Interviewer: The starting design is a nanobody set against a Fibrobacter pilin.

The target sequence is: MGPLRNFELKQHKFTTSYVKLQDAYVSESNMIGGWKKIGYVMNTTTNFTYAGDTEDGTVAVTVGKTDAWNATSNVALNDCAIGTKWQLDVAGATNGNSVTYTATTPNCGEALTPTFSKIGK

The nanobody starts as: QVQLQESGGGLVQAGGSLRLSCAASGRTDSIRVMGWFRQAPGKEREFVATILWIEGSTYYTDSVKGRFTISRDNAKNTVYLQMNSLKPDDTAVYYCAALVPVTESSGRSYADFYWGQGTQVTVSS

Here is the predicted structure of the unmutated complex.
């Protein structure tokens, strides 16, 4: 109960920060940047490992970046096993100079954090 | 690249004790979590106990709380599972697991499990 509630509230904050920094970088450079390039910092916590496109590389917005941000549980959460993943992908928008974000739960997490799917919308 | 070697399994009477060990080798400086899972015949692999490698917090599934204790020896890169008051329901193959960051050639990074080969624990009634 406590770790899942706390995670859901913090996950929204952390992904919102990522989206704001990535949007700013795309607006300035017309590229998608890794975490170091866009100035995003996120450290692994007791209950979750955070990863993604963590370095300072860039790709064109037309290429996109799968799994640009993710979280993986270090603990079991209700009926979901350790290793439950939340994933954010970044892709170029149809207008050609901005990006859209797709939030997915590849294994168990959909029922745990229903607001996650609304990130970037 | 992390390699895990379990030891300490065996046959024991109900009420008895066993201590499992798991030594990690390779690129162990990136390990985030180590722990134990188990799989009984015809059942899915289930979480037993984990320890956060840096911070040291421990977590247990409900059925083993008070009976099993996970611990670590950082100098030997080894995690232990002390199993007391064993029950026939504890019979399973016990797998050591490590949760580590993985980076693919594409640059994609995520956490995933490395697994040992397993050690059999059999608790006779």
């Amino acid at each position: 109960m406590g770790p899942l509630r706390n995670f859901e509230l913090k996950q929204h904050k952390f992904t919102t920060s990522y989206v704001k920094l990535q949007d700013a970088y795309v607006s300035e450079s017309n590229m998608i940047g890794g975490w170091k390039k866009i100035g995003y910092v996120m450290n692994t916590t007791t209950n979750f490992t955070y990863a993604g496109d963590t370095e300072d590389g860039t790709v064109a917005v037309t290429v996109g970046k799968t799994d640009a941000w993710n979280a993986t549980s270090n603990v079991a959460l209700n009926d979901c096993a350790i290793g439950t993943k939340w994933q954010l992908d970044v892709a170029g928008a149809t207008n050609g100079n901005s990006v859209t974000y797709t939030a997915t739960t590849p294994n168990c997490g959909e029922a745990l954090t229903p607001t996650f799917s609304k990130i970037g919308k | 690249q992390v390699q895990l070697q379990e030891s300490g399994g065996g046959l024991v009477q109900a009420g008895g004790s066993l201590r499992l060990s798991c030594a990690a080798s390779g690129r162990t400086d990136s390990i985030r979590v180590m722990g134990w899972f188990r799989q009984a015949p015809g059942k899915e692999r289930e979480f037993v106990a984990t320890i956060l490698w840096i911070e040291g917090s421990t977590y247990y599934t409900d059925s083993v709380k008070g009976r099993f204790t996970i611990s670590r020896d950082n100098a030997k890169n080894t995690v232990y599972l002390q199993m007391n008051s064993l029950k026939p329901d504890d019979t399973a193959v016990y797998y050591c697991a490590a949760l580590v960051p993985v980076t693919e050639s594409s640059g994609r990074s995520y956490a995933d499990f490395y697994w040992g080969q397993g050690t059999q624990v059999t608790v006779s009634s």

How does it sit?

Designer: All structures and binding outcomes here come from computation rather than measurement. Numbering runs sequentially along each chain, not by an antibody scheme.

The CDR3 loop lies against the pilin's strands. Its Ser109 makes backbone hydrogen bonds with target Gly52 and Asn70, Ala111 rests on target Thr49 and Thr72, and Arg108 forms a salt bridge with target Asp67. Along the pilin's loops, binder Val33, Leu52 and Leu99 gather around Asn74, while binder Phe47 and Phe113 meet Ile82. In CDR2, Leu52 also touches target Thr46, and Tyr59 leans on target Val75 and hydrogen-bonds to target Asn47.

Interviewer: Each round compares a mutation with the parent sequence, the best design so far. What does V33Q do?

Designer: It ranks far worse. Val33 in CDR1 sits against target Asn74, and with glutamine the nanobody has no reliable predicted placement. A longer, polar side chain probably fits poorly in a space that suits compact valine.

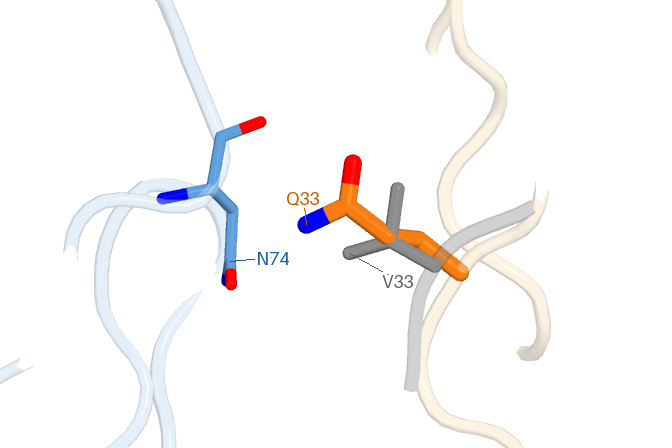
V33Q is overlaid on the parent's pose beside target Asn74, with the old side chain gray, the new one orange and target residues blue. In every panel, a dashed line is a polar contact in that particular model; the discussion ignores those that don't recur across predictions.

Interviewer: What about S109A in CDR3?

Designer: Predicted affinity decreases, and the pose becomes uncertain. Serine lies against target Gly52 and bonds through its backbone to that residue and target Asn70. Alanine could in principle keep the backbone bonds, which suggests the hydroxyl itself contributes.

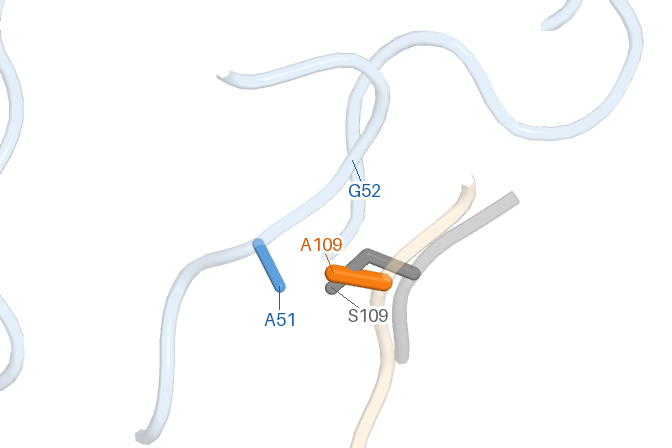
S109A is shown with target Ala51 and Gly52.

Interviewer: And F113N, further along that loop?

Designer: The modelled interaction gets much weaker. The phenyl ring covers target Ile82, a natural hydrophobic pairing, and no dependable pose emerges without it. Small, polar asparagine is presumably a poor partner for that isoleucine.

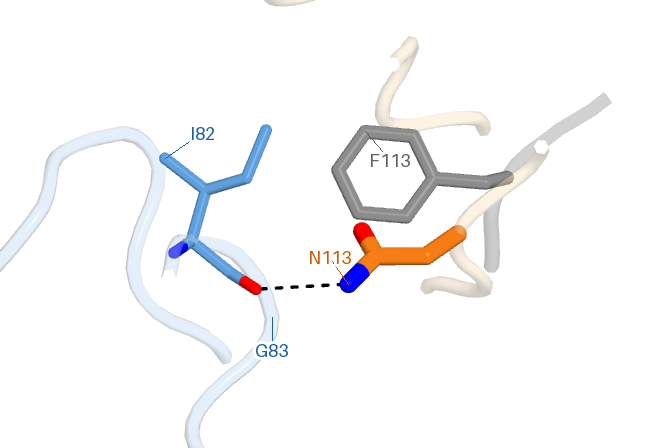
F113N appears beside target Ile82 and Gly83.

Interviewer: How does A111W fare?

Designer: It is predicted to impair binding severely. Alanine's methyl group tucks against target Thr49 and Thr72, where CDR3 runs close to the strands. Tryptophan likely needs more room than is available, though its complex is too uncertain to confirm a clash.

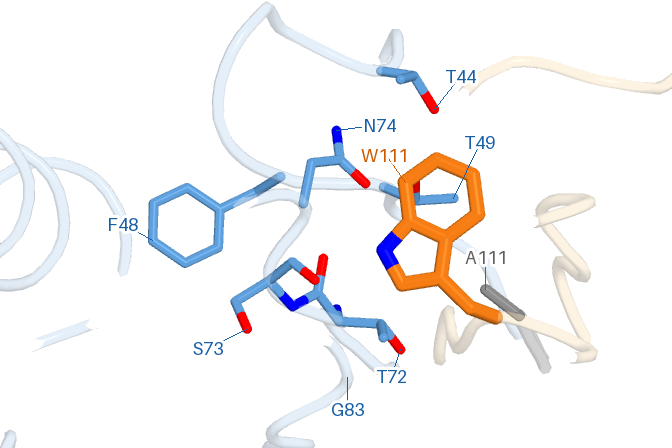
A111W is overlaid on the parent's pose among target Thr44, Phe48, Thr49, Thr72, Ser73, Asn74 and Gly83.

Interviewer: What happens with R108H?

Designer: It ranks about the same, so the parent keeps arginine. Arginine forms a salt bridge with target Asp67 but also lies near the positive charge of target Lys85. Histidine still rests against Asp67 and hydrogen-bonds to it, perhaps giving up some attraction in exchange for less repulsion.

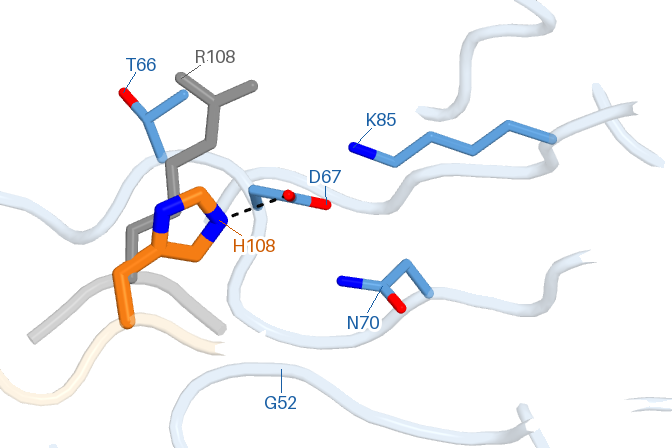
R108H is drawn with target Gly52, Thr66, Asp67, Asn70 and Lys85.

Interviewer: And T50V, in CDR2?

Designer: Predicted affinity decreases sharply. Threonine only grazes target Asn74 and Ile82, yet the similarly sized valine leaves no trustworthy pose. Those faint contacts don't explain the loss. The hydroxyl may help organize the nanobody's own binding surface.

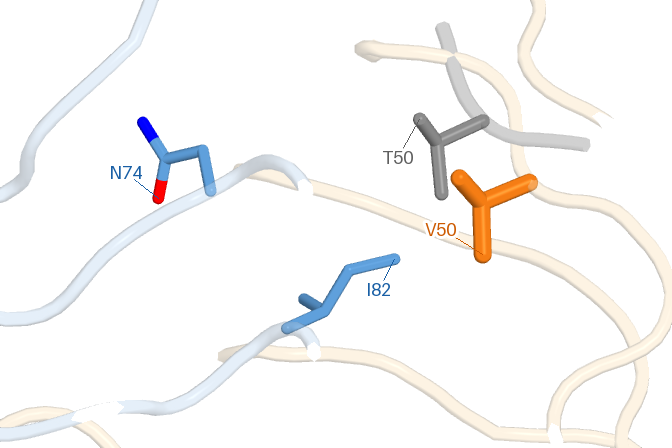
T50V is shown near target Asn74 and Ile82.

Interviewer: What does R108K do?

Designer: It ranks worse, leaving the starting design as the parent sequence. Arginine's pairing with target Asp67 gives way to an uncertain complex. Since histidine is tolerated, positive charge alone seems insufficient, and a flat, hydrogen-bonding group may suit this spot better than lysine's flexible amine.

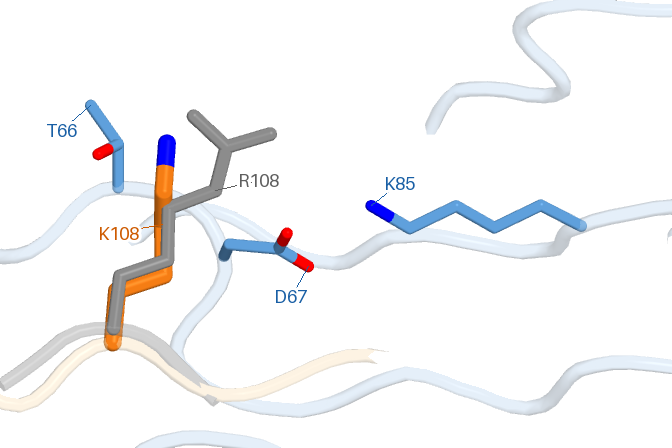
R108K appears with target Thr66, Asp67 and Lys85.

Interviewer: How about S57F in CDR2?

Designer: It is predicted to improve binding and joins the parent sequence. Serine hardly reaches target Thr46, whereas phenylalanine lies against it, plausibly covering its methyl group. Elsewhere, binder Leu52 gains contact with target Val75, and binder Tyr59 loses its hydrogen bond to target Asn47. The added packing may outweigh that loss.

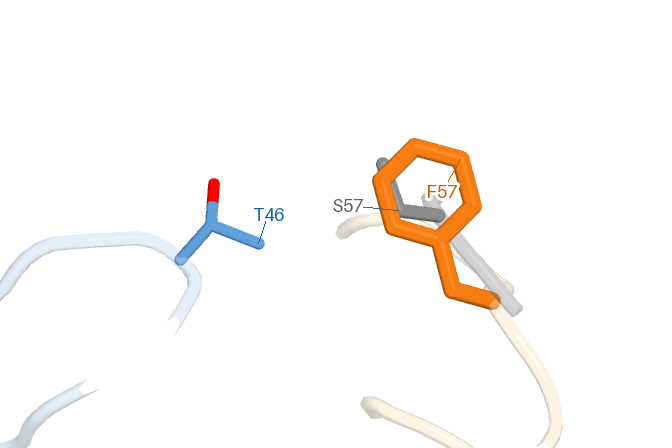
S57F is shown beside target Thr46.

Interviewer: What comes of R32N in CDR1?

Designer: The modelled interaction gets weaker. In the current parent, arginine rests against target Thr44. Asparagine instead hydrogen-bonds to target Thr49, while framework Phe47 loses contact with target Ile82. The new bond apparently fails to repay the lost packing.

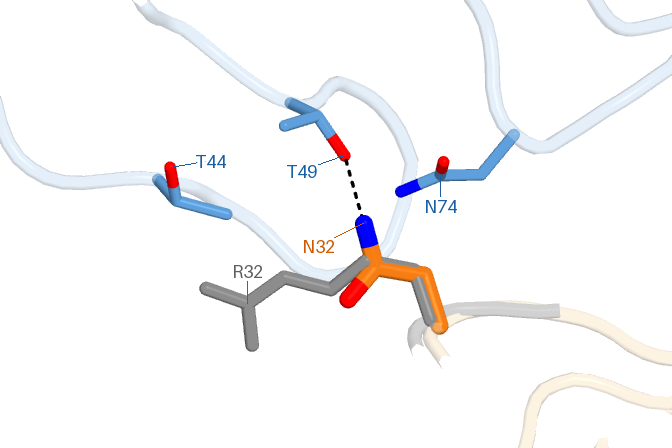
R32N is drawn with target Thr44, Thr49 and Asn74.

Interviewer: And E55Q in CDR2?

Designer: Predicted affinity decreases. Glutamate both touches target Thr46 and hydrogen-bonds to it, while glutamine keeps only the touch. A carboxylate may be the better acceptor for this threonine.

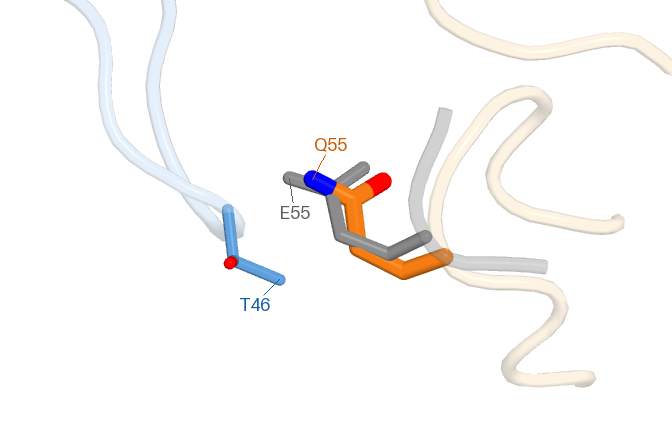
E55Q appears next to target Thr46.

Interviewer: What does V100A do in CDR3?

Designer: It ranks better and is carried forward alongside S57F. Neither valine nor alanine makes a lasting contact with the pilin, so contacts offer no explanation. A smaller side chain might let the loop settle more favorably.

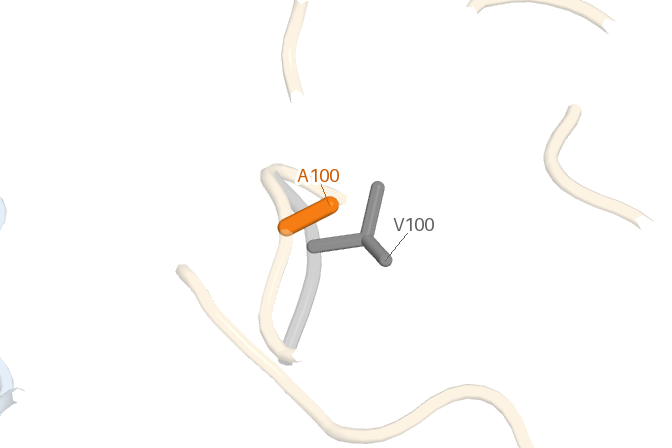
V100A is shown with no target residue close enough to draw.

Interviewer: F57S restores the original serine. How does that compare?

Designer: Predicted affinity is essentially unchanged, and the parent keeps phenylalanine. Serine gives up the packing against target Thr46, and binder Glu55 loses its hydrogen bond to the same residue. That tempers the earlier result: with Ala100 present in the binder, the ring's advantage is no longer evident.

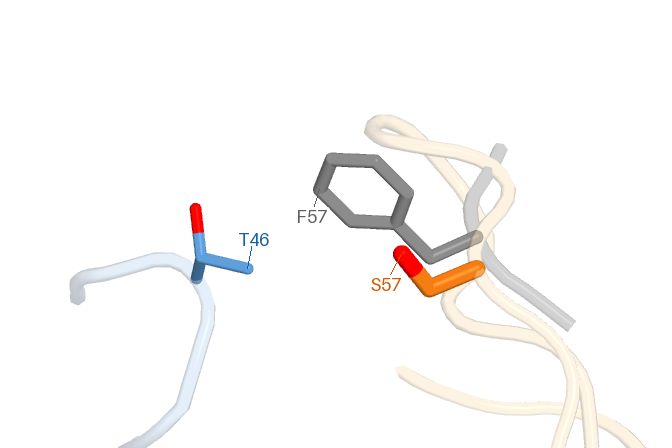
F57S is drawn beside target Thr46.

Interviewer: What about E55I?

Designer: This mutation is predicted to impair binding. Isoleucine cannot make glutamate's side-chain hydrogen bond and only brushes target Thr46, while binder Phe57 also loses its packing there. Both replacements point to a preference for glutamate, although the previous round suggests that the hydrogen bond is not the whole reason.

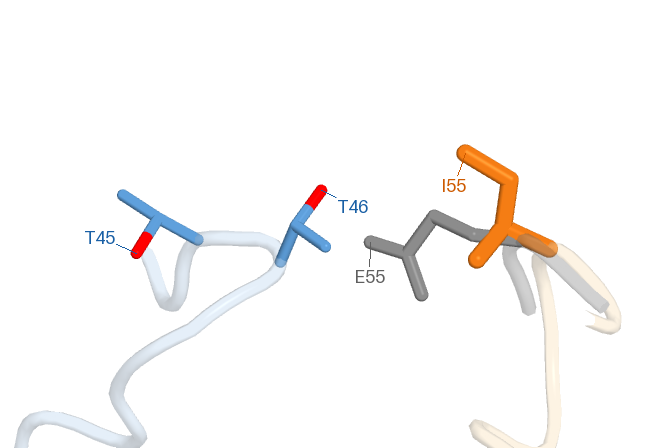
E55I is shown with target Thr45 and Thr46.

Interviewer: How does R108E turn out?

Designer: The modelled interaction becomes far weaker, with no convincing pose. Glutamate would put a negative charge where arginine pairs with target Asp67. Repulsion is the likely cause, and nearby target Lys85 apparently cannot compensate.

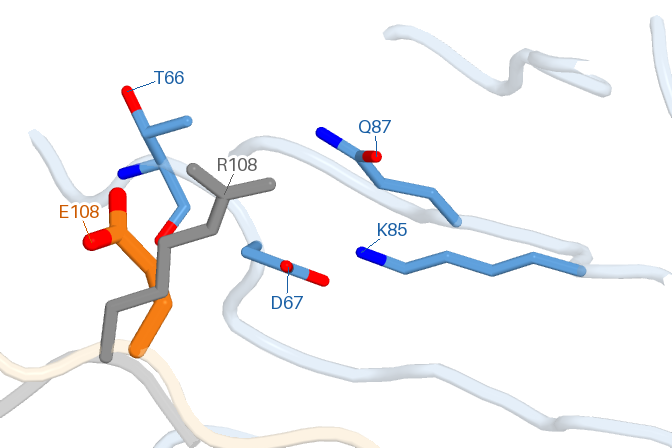
R108E appears among target Thr66, Asp67, Lys85 and Gln87.

Interviewer: And P101L in CDR3?

Designer: Predicted affinity increases, and leucine enters the parent sequence. Proline has no persistent contact with the pilin, whereas leucine lightly touches target Thr49 and Ala51. So light a contact may be only part of the reason, since removing proline also frees the loop's backbone.

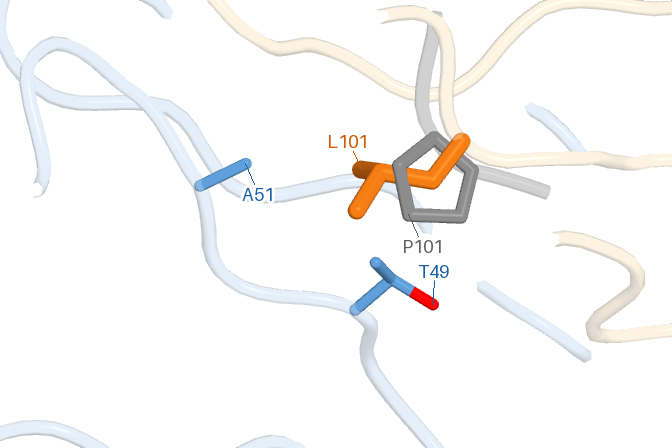
P101L is drawn with target Thr49 and Ala51.

Interviewer: Which design ranks best overall?

Designer: The one carrying S57F, V100A and P101L. It ranks far better than the start, and its interface is predicted with confidence.

Its sequence is: QVQLQESGGGLVQAGGSLRLSCAASGRTDSIRVMGWFRQAPGKEREFVATILWIEGFTYYTDSVKGRFTISRDNAKNTVYLQMNSLKPDDTAVYYCAALALVTESSGRSYADFYWGQGTQVTVSS

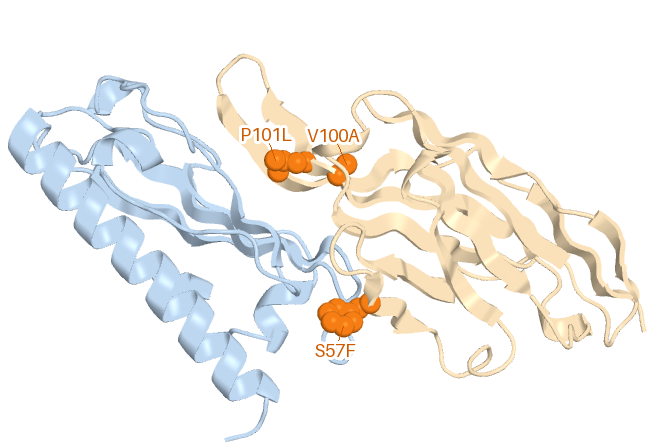
The whole final complex shows the target in pale blue, the binder in pale orange and the side chains that differ from the start as orange spheres.

Interviewer: So what does this pilin want from a binder?

Designer: The predictions favor a CDR3 that fits closely against the strands. That means binder Ser109 hydrogen-bonding with target Gly52 and Asn70, a small Ala111 against target Thr49 and Thr72, and a hydrophobic Phe113 on target Ile82. Opposite target Asp67, binder position 108 does best with arginine or histidine.

Around the target's loops, they favor the binder's compact Val33 against target Asn74 and its Thr50 nearby. Binder Arg32 is preferred to asparagine, and ends up resting on target Thr49. Binder Leu52, Glu55 and Phe57 gather around target Thr46, although serine can do about as well as that phenylalanine. Alanine at binder position 100 and leucine at 101 are favored despite little direct contact.

The predictions argue against bulk at binder position 111, polar amides replacing the hydrophobic side chains at 33 and 113, and lysine or especially glutamate at 108. They also discourage removing the hydroxyls at 50 and 109 or the carboxylate at 55, even with a residue of similar shape. The predicted gains come from positions that begin with little or no contact, while the central contacts stay in place.